The target is a bacterial ABM domain-containing protein, with this sequence: MLVVNRFRVPLEEGETFRAELETAHVALAACVGYVDGEIGRNVDEPGLWVLTTRWENVGSYRRALSSYDVKLRAVMVLSRAIEEPSAYEPAGPGTTLNIESTRSLG

The starting binder is an antibody Fv: VH: QVQLVQSGAEVKKPGASVKVSCKAFGYTFTDYGIHWVRQAPGQGLEWVGWILPENGGSRYAQKFQGRVTMTRDTSISTAYMELSRLRSDDTAVYYCARDMKDVFDILESWGQGTMVTVSS VL: DIQMTQSPSSVSASVGDRVTIACQASQYISKLLNWYQQRPGKAPQLLIYKATTLHSGVPSRFSGSGSGTDFTLTINSLQPEDFATYYCQQAGGLDPTFGGGTKLEIK

This is the structural model for those sequences.
């Protein structure tokens, strides 16, 4: 399970944001079902940041977002992410595609 | 047992502010999140925001950003919600609710509600 | 935000009937879906959490099902006290959101 969060951050805030995002990543990394992750910055647009994390399944990711420790230490930074669907099923060789239709928005 | 007791009804004019209190009983106040949820007359439930009493961290629904402030006083186990620049469509019952232990966003215990009426 | 679509907006039923209420999330939330009951003039009460788990003291005639985006609340053998409004609420996003509610009325 792959989760991608992207952030638009003013250049002058970059170092502060980096530290906050690292704190959020540490909190997520302590959750059950976390596999690995990485923080990156776009090479062409240095105001554009990414946090990628991998989880055993989408349920473990969603449970991490509802945990008290993640709310306490990570949610304020994660809430700055660009509003877009962030969770992706694995689609590489040898995987099964489990989602067959676009979900309806209410 | 767990109980959330809210302050009494308020009547306000447009442009004023209101501050609602929520006093917690029967549990360790700093161990749980507190949500605020409102309900306009005849309407559904609308999440306003939450506060973490442990550190005072809070989040607000985008609709209320810039008009709502959530605070707490841990010495008296009380959470507060203040809504400023009131409009007639802010007329609602405002509830505080406590999370379930260790699992956020499950609103296990609710206050009795506080009616806030905004009228000219 | 994850949006919740709840249907129907109202339903009329008789004591003893079986009623189902549907809730749909705009994103995959696994089983992180809660149900609340609100009787007229009262605060909401937690009914079901994590899609299927009955909260303490909730009668066994209530059941929840679903995972992912599609969820159902079922009330078997309606009782007079079950005439209320029911709300779903997702707990899978950064911020919780509620469905629009389903008013259950006596026929």

The site is largely helical, running from Arg62 and Arg63 through Ser66, Tyr68 and Lys71 to a hydrophobic patch around Leu72, Val75 and Met76. Binder residues are marked VH or VL, and unmarked residues belong to the target. Numbering is sequential along each chain. All structures and effects come from comparing computer predictions of the interface, not from measurement.

## Candidate 1: VH 32

Changing VH tyrosine 32 to tryptophan decreases predicted affinity. The tyrosine only grazes Tyr68, and the variant has no reliable pose. The larger ring may fit poorly here.

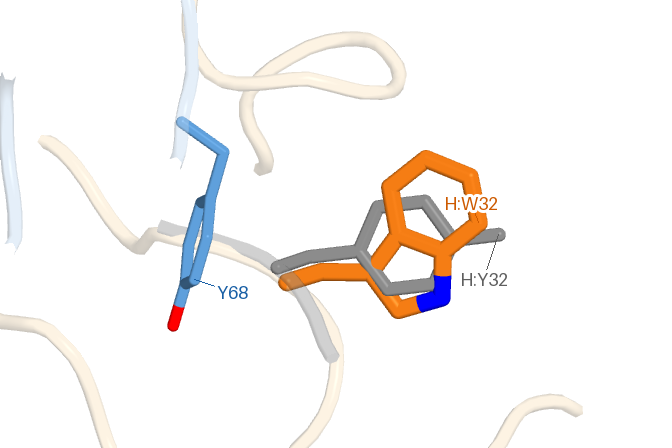
VH tyrosine 32 (gray) to tryptophan (orange), overlaid on the earlier pose beside target Tyr68 (blue). Each close-up shows one of several predicted models, with close polar atoms joined by dashes; the text counts only contacts that most of the models share.

## Candidate 2: VH 58 and 104, VL 29

This candidate combines VH serine 58 to isoleucine, VH phenylalanine 104 to tryptophan and VL isoleucine 29 to tyrosine. Predicted binding is reduced. VH Ser58 and VL Ile29 are marginal contacts, whereas VH Phe104 packs against Ser66, Tyr68 and Lys71. The new pose is uncertain, and no single substitution can be blamed.

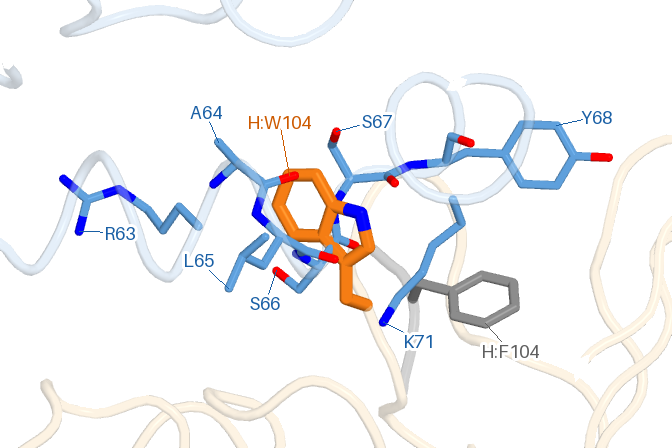
VH phenylalanine 104 to tryptophan, overlaid on the earlier pose near Ser66, Tyr68 and Lys71.

## Candidate 3: VL 92

With VL glycine 92 changed to methionine, predicted affinity decreases sharply. This CDR-L3 glycine hydrogen-bonds to Arg62 through its backbone. The variant cannot be placed with confidence, but so close an approach probably leaves little room for a long side chain.

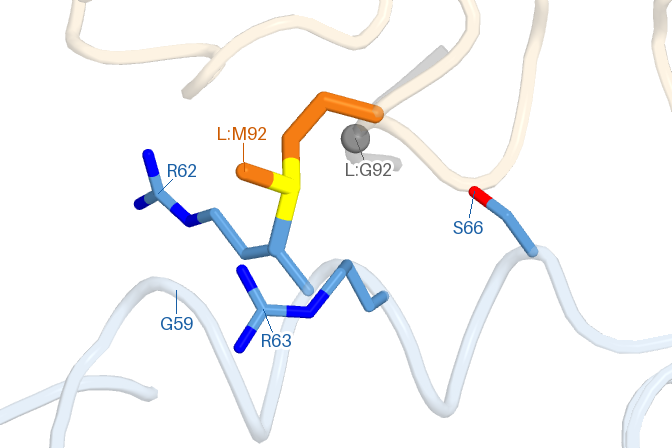
VL glycine 92 to methionine, with Arg62, Arg63 and Ser66.

## Candidate 4: VL 32 and 94

Pairing VL leucine 32 to phenylalanine with VL leucine 94 to tryptophan reduces predicted binding. The first leucine rests against Arg62 and Arg63, the second against Val75, Leu78 and Ser79. Rigid rings may suit these surfaces less well, though there is no dependable pose to confirm it.

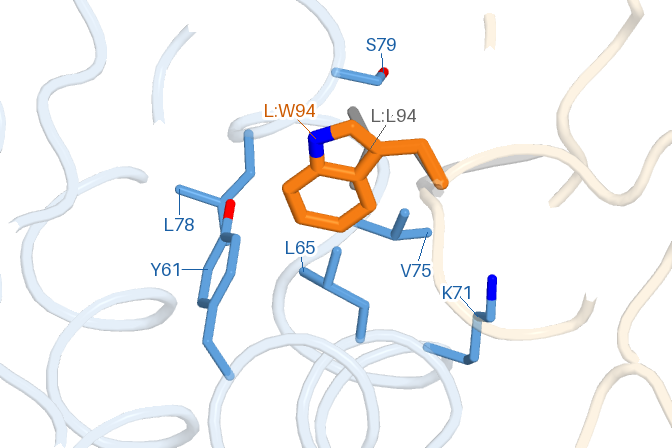
VL leucine 94 to tryptophan, with Val75, Leu78 and Ser79.

## Candidate 5: VH 104

The substitution is VH phenylalanine 104 to tyrosine, and predicted affinity decreases. Besides packing its ring, this CDR-H3 phenylalanine bonds backbone to backbone with Ser66. The variant's contacts are uncertain, but the added hydroxyl may be costly to bury.

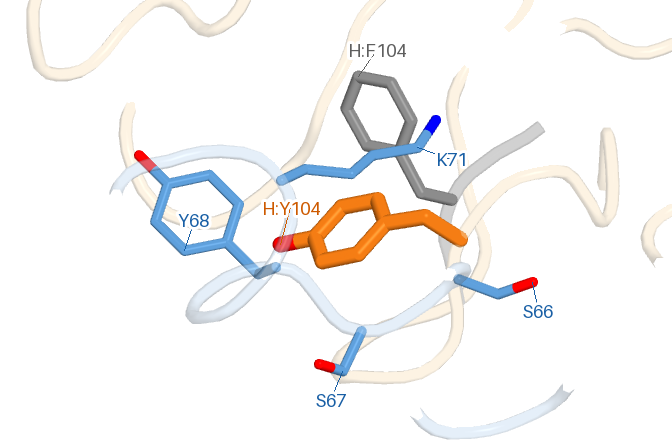
VH phenylalanine 104 to tyrosine, with Ser66, Tyr68 and Lys71.

## Candidate 6: VH 52, VL 31

Changing VH leucine 52 to isoleucine and VL lysine 31 to histidine improves predicted binding. In CDR-H2, the isoleucine keeps the packing against Tyr68 and Leu72 and adds Lys71, while neither residue at VL 31 makes a lasting contact. Elsewhere, VL Leu94 trades Ser79 for Leu65, and contacts with Met76 and Leu105 lapse. Isoleucine's branching may fit better, although its effect is not isolated. Both substitutions enter the incumbent, the best design so far.

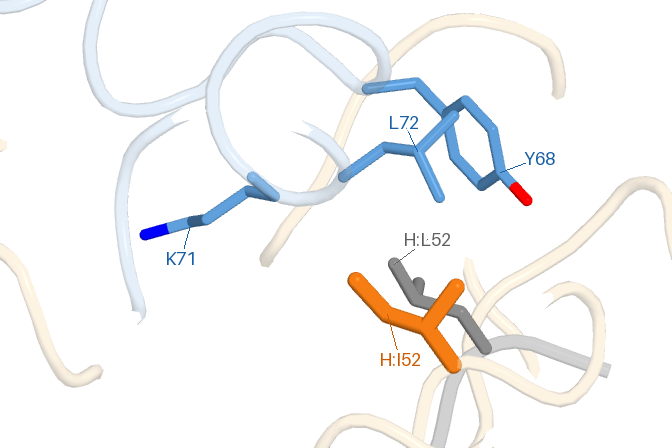
VH leucine 52 to isoleucine, with Tyr68, Lys71 and Leu72.

## Candidate 7: VL 31

When VL histidine 31 changes to aspartate, predicted affinity increases greatly. Where histidine has no steady partner, aspartate lightly touches Arg63, suggesting a favorable attraction between opposite charges. Further away, VH Trp50 gains packing against Lys71 and VH Asp105 gains hydrogen bonding to Ser66, so the whole interface may seat better. This becomes the incumbent.

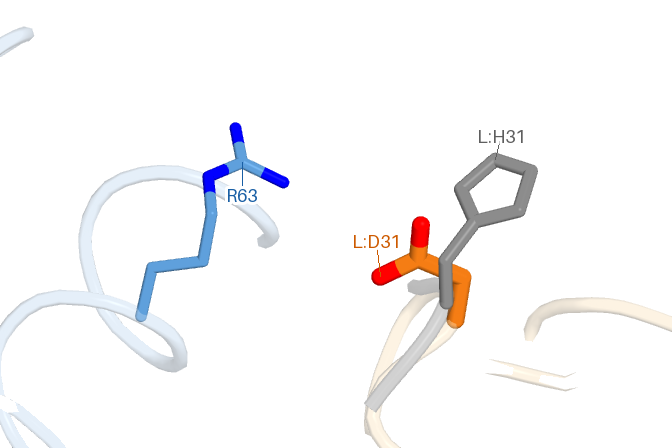
VL histidine 31 to aspartate, beside Arg63.

## Candidate 8: VL 28 and 30

Together, VL tyrosine 28 to threonine and VL serine 30 to arginine strongly reduce predicted binding. In CDR-L1, the tyrosine lies against Val58 and bonds to Arg62 through its backbone, while the serine skims Gly59 and Arg63. No reliable pose emerges. Lost aromatic packing and repulsion between arginines are both plausible causes.

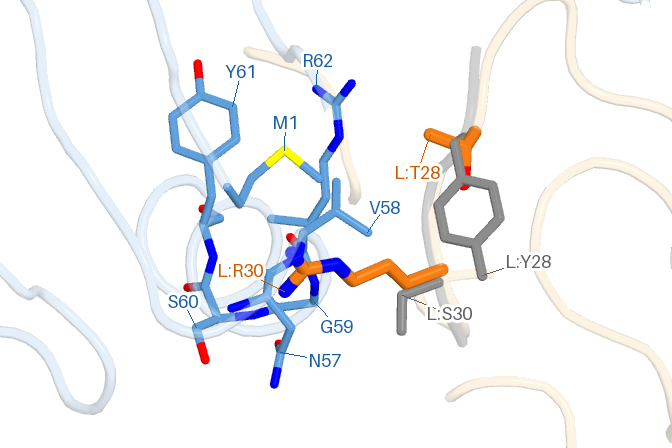
VL tyrosine 28 to threonine and VL serine 30 to arginine, overlaid on the earlier pose near Val58, Gly59 and Arg62.

## Candidate 9: VL 32

Taking VL leucine 32 to tyrosine decreases predicted affinity. The tyrosine packs against Arg63 and hydrogen-bonds to it, but gives up leucine's contact with Arg62. VH Asp105 also loses a hydrogen bond to Ser66. The new polar contact apparently does not repay these losses.

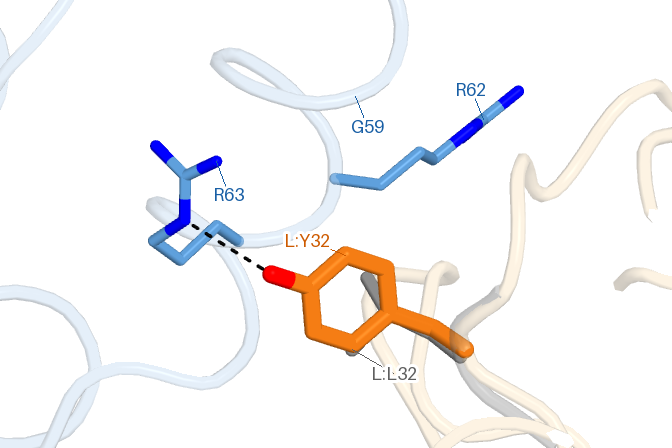
VL leucine 32 to tyrosine, with Gly59, Arg62 and Arg63.

## Candidate 10: VH 33, VL 94

Here VH glycine 33 to valine accompanies VL leucine 94 to glutamate, and predicted binding is greatly reduced. The pose shifts: VL 94 leaves Leu65, Val75 and Leu78 for Ser67 and Tyr68, while VH 33 and VH Ile52 lose touch with Tyr68. A charge probably suits the hydrophobic patch poorly, though the valine may also contribute.

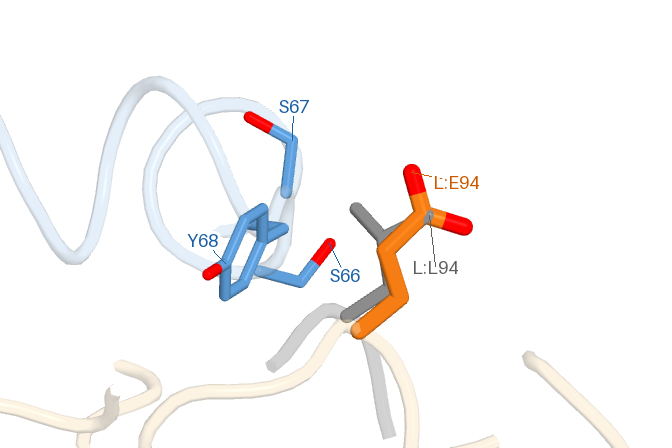
VL leucine 94 to glutamate near Ser66, Ser67 and Tyr68, with the old binder overlaid on the new pose.

## Candidate 11: VH 32 and 50, VL 92

The substitutions are VH tyrosine 32 to aspartate, VH tryptophan 50 to proline and VL glycine 92 to lysine. Predicted affinity decreases steeply, and the pose is unresolved. The changes remove a ring that brushes Tyr68, remove another that covers Lys71 and Val75, and add bulk beside Arg62. Any of these could be responsible.

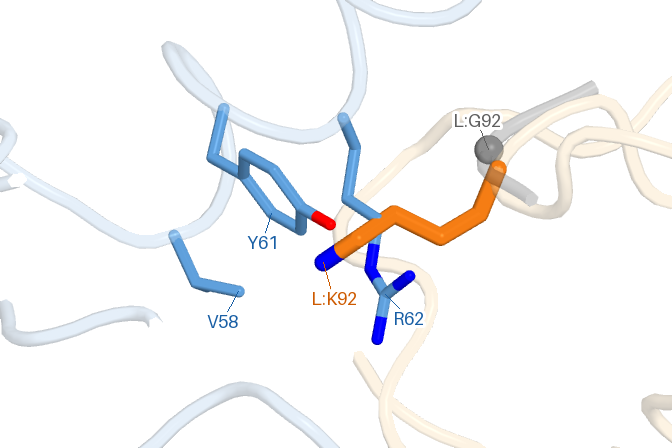
VL glycine 92 to lysine, overlaid on the earlier pose near Val58, Tyr61 and Arg62.

## Candidate 12: VL 92 and 94

With VL glycine 92 to tyrosine and VL leucine 94 to tyrosine, predicted binding is much reduced. Both rings find partners, the first Arg62 and the second Val75, Leu78 and Ser79. However, VL 94 loses Leu65 and its backbone bond to Lys71, VH Trp50 loses Lys71, and VH Asp105 stops packing against Ser66. Accommodating the rings may disturb the wider fit.

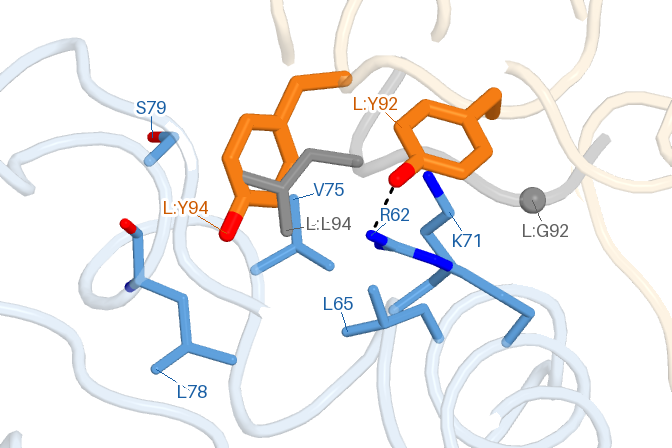
VL glycine 92 and VL leucine 94 each changed to tyrosine, with Arg62, Val75, Leu78 and Ser79.

## Candidate 13: VH 52

Changing VH isoleucine 52 to methionine brings a large decrease in predicted affinity. Methionine still meets Tyr68 and Leu72 but misses Lys71. VH Asp105 loses its hold on Ser66, although VH Phe104 gains packing there. A compact, branched side chain seems to support this region better than a flexible one.

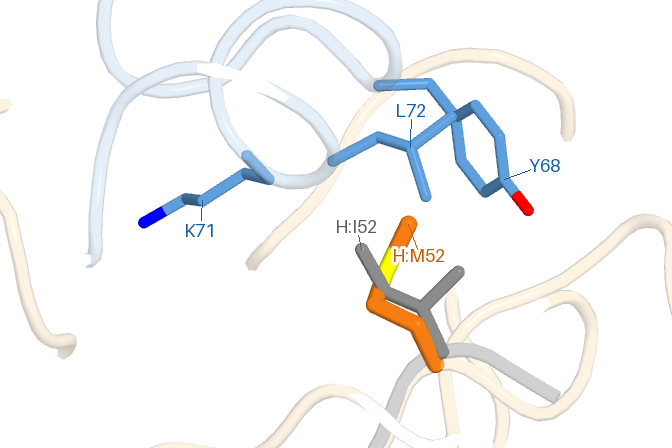
VH isoleucine 52 to methionine, with Tyr68, Lys71 and Leu72.

## Candidate 14: VH 57 and 99, VL 91

This candidate joins VH glycine 57 to phenylalanine, VH aspartate 99 to asparagine and VL alanine 91 to glycine. Predicted affinity increases. VH Phe57 reaches Val75 and Met76, where glycine has no stable contact. VH 99 still only grazes Tyr68, and VL 91 keeps its backbone bond to Ser66.

Hydrogen bonds also rearrange: VH Asn55 gains one to Leu72 and VH Asp102 to Tyr68, while those from VH Glu54 to Tyr68 and VL Leu94 to Lys71 disappear. Covering hydrophobic surface is an appealing explanation, but the effects cannot be separated. All three substitutions pass into the incumbent.

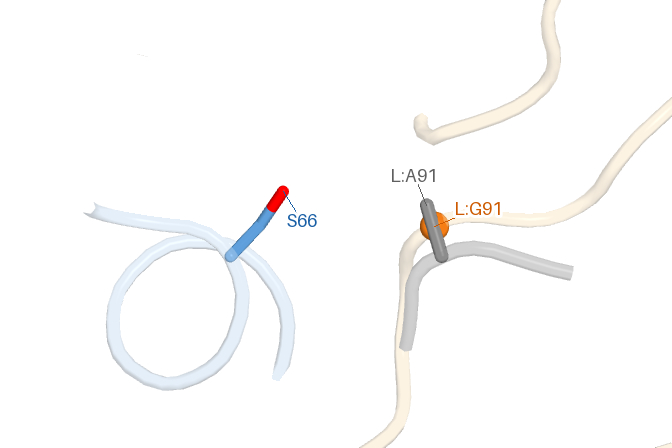
VL alanine 91 to glycine, beside Ser66.

## Candidate 15: VL 92

After changing VL glycine 92 to alanine, predicted binding is essentially unchanged. Packing against Arg62 replaces the backbone bond to it, and VL Gly93 loses its bond to Lys71. A methyl group appears tolerable, but the incumbent keeps glycine.

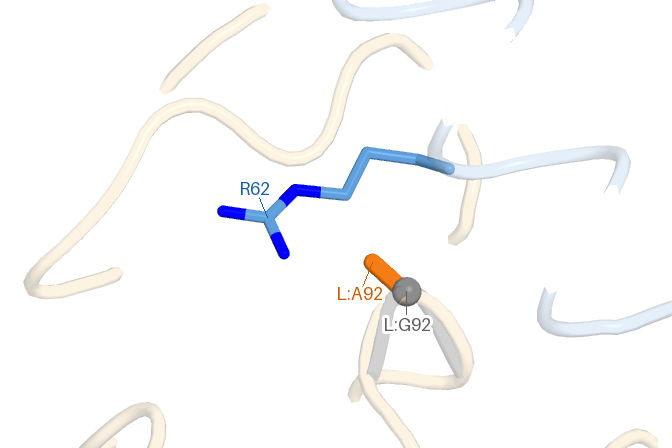
VL glycine 92 to alanine, beside Arg62.

## Candidate 16: VL 32, 91 and 93

Combining VL leucine 32 to phenylalanine, VL glycine 91 to alanine and VL glycine 93 to aspartate reduces predicted binding. VL 32 keeps Arg63 but exchanges Arg62 for Ser66, and VL 91 retains its backbone bond. VL Asp93 merely brushes Arg62 and Lys71, forfeiting glycine's backbone bond to the lysine. Either lost contact could matter.

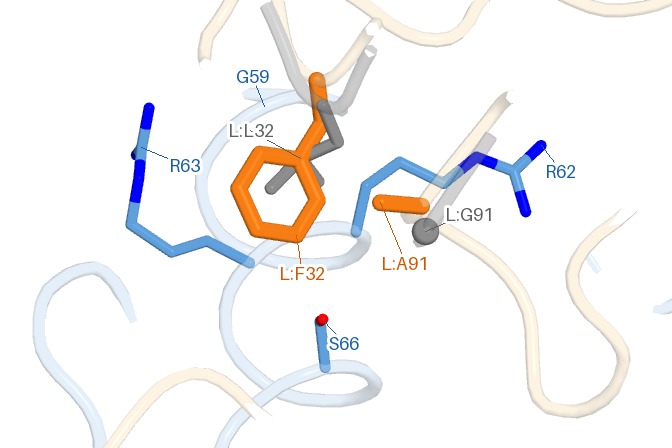
VL leucine 32 to phenylalanine and VL glycine 91 to alanine, with Arg62, Arg63 and Ser66.

## Candidate 17: VH 104

On changing VH phenylalanine 104 to leucine, predicted affinity decreases. Leucine preserves the backbone bond to Ser66 and the packing against Tyr68 and Lys71, so local contacts do not explain the result. Other contacts form elsewhere, but VH Phe57 loses Val75 and VH Asp105 loses a hydrogen bond to Ser66.

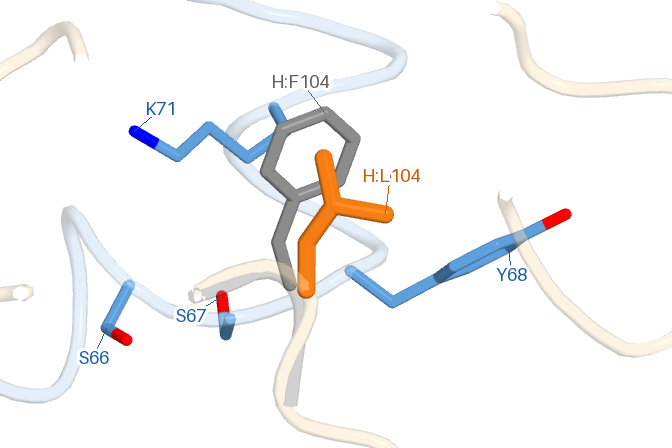
VH phenylalanine 104 to leucine, with Ser66, Tyr68 and Lys71.

## The resulting design

Candidate 14 is the best overall, with predicted binding greatly improved over the start. It carries VH Ile52, VH Phe57, VH Asn99, VL Asp31 and VL Gly91.

Its sequence is: VH: QVQLVQSGAEVKKPGASVKVSCKAFGYTFTDYGIHWVRQAPGQGLEWVGWIIPENGFSRYAQKFQGRVTMTRDTSISTAYMELSRLRSDDTAVYYCARNMKDVFDILESWGQGTMVTVSS VL: DIQMTQSPSSVSASVGDRVTIACQASQYISDLLNWYQQRPGKAPQLLIYKATTLHSGVPSRFSGSGSGTDFTLTINSLQPEDFATYYCQQGGGLDPTFGGGTKLEIK

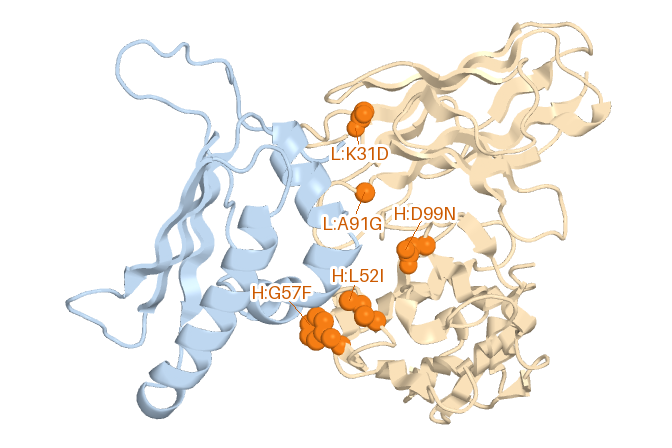
The final complex, with the target pale blue, the binder pale orange and side chains that differ from the start as orange spheres.

## What this target wants

Around Tyr68, Lys71 and Leu72, the predictions favor closely fitted hydrophobic side chains: isoleucine at VH 52 and phenylalanine at VH 104, alongside VH Trp50. VH Asp105 adds a salt bridge to Lys71 and a hydrogen bond to Ser66. The patch around Val75 and Met76 appears to suit VL Leu94 and VH Phe57, though that evidence comes from combined substitutions.

At Arg62 and Arg63, the predictions favor leucine at VL 32 and aspartate at VL 31, which forms a salt bridge with Arg63 in the final model. They also favor small residues at VL 91 to 93, letting the backbone bond to Ser66, Arg62 and Lys71.

They disfavor bulk at VL 92, aromatic rings at VL 32, tryptophan at VH 32 and methionine at VH 52. Less certainly, they argue against arginine at VL 30 and against glutamate or a large ring at VL 94.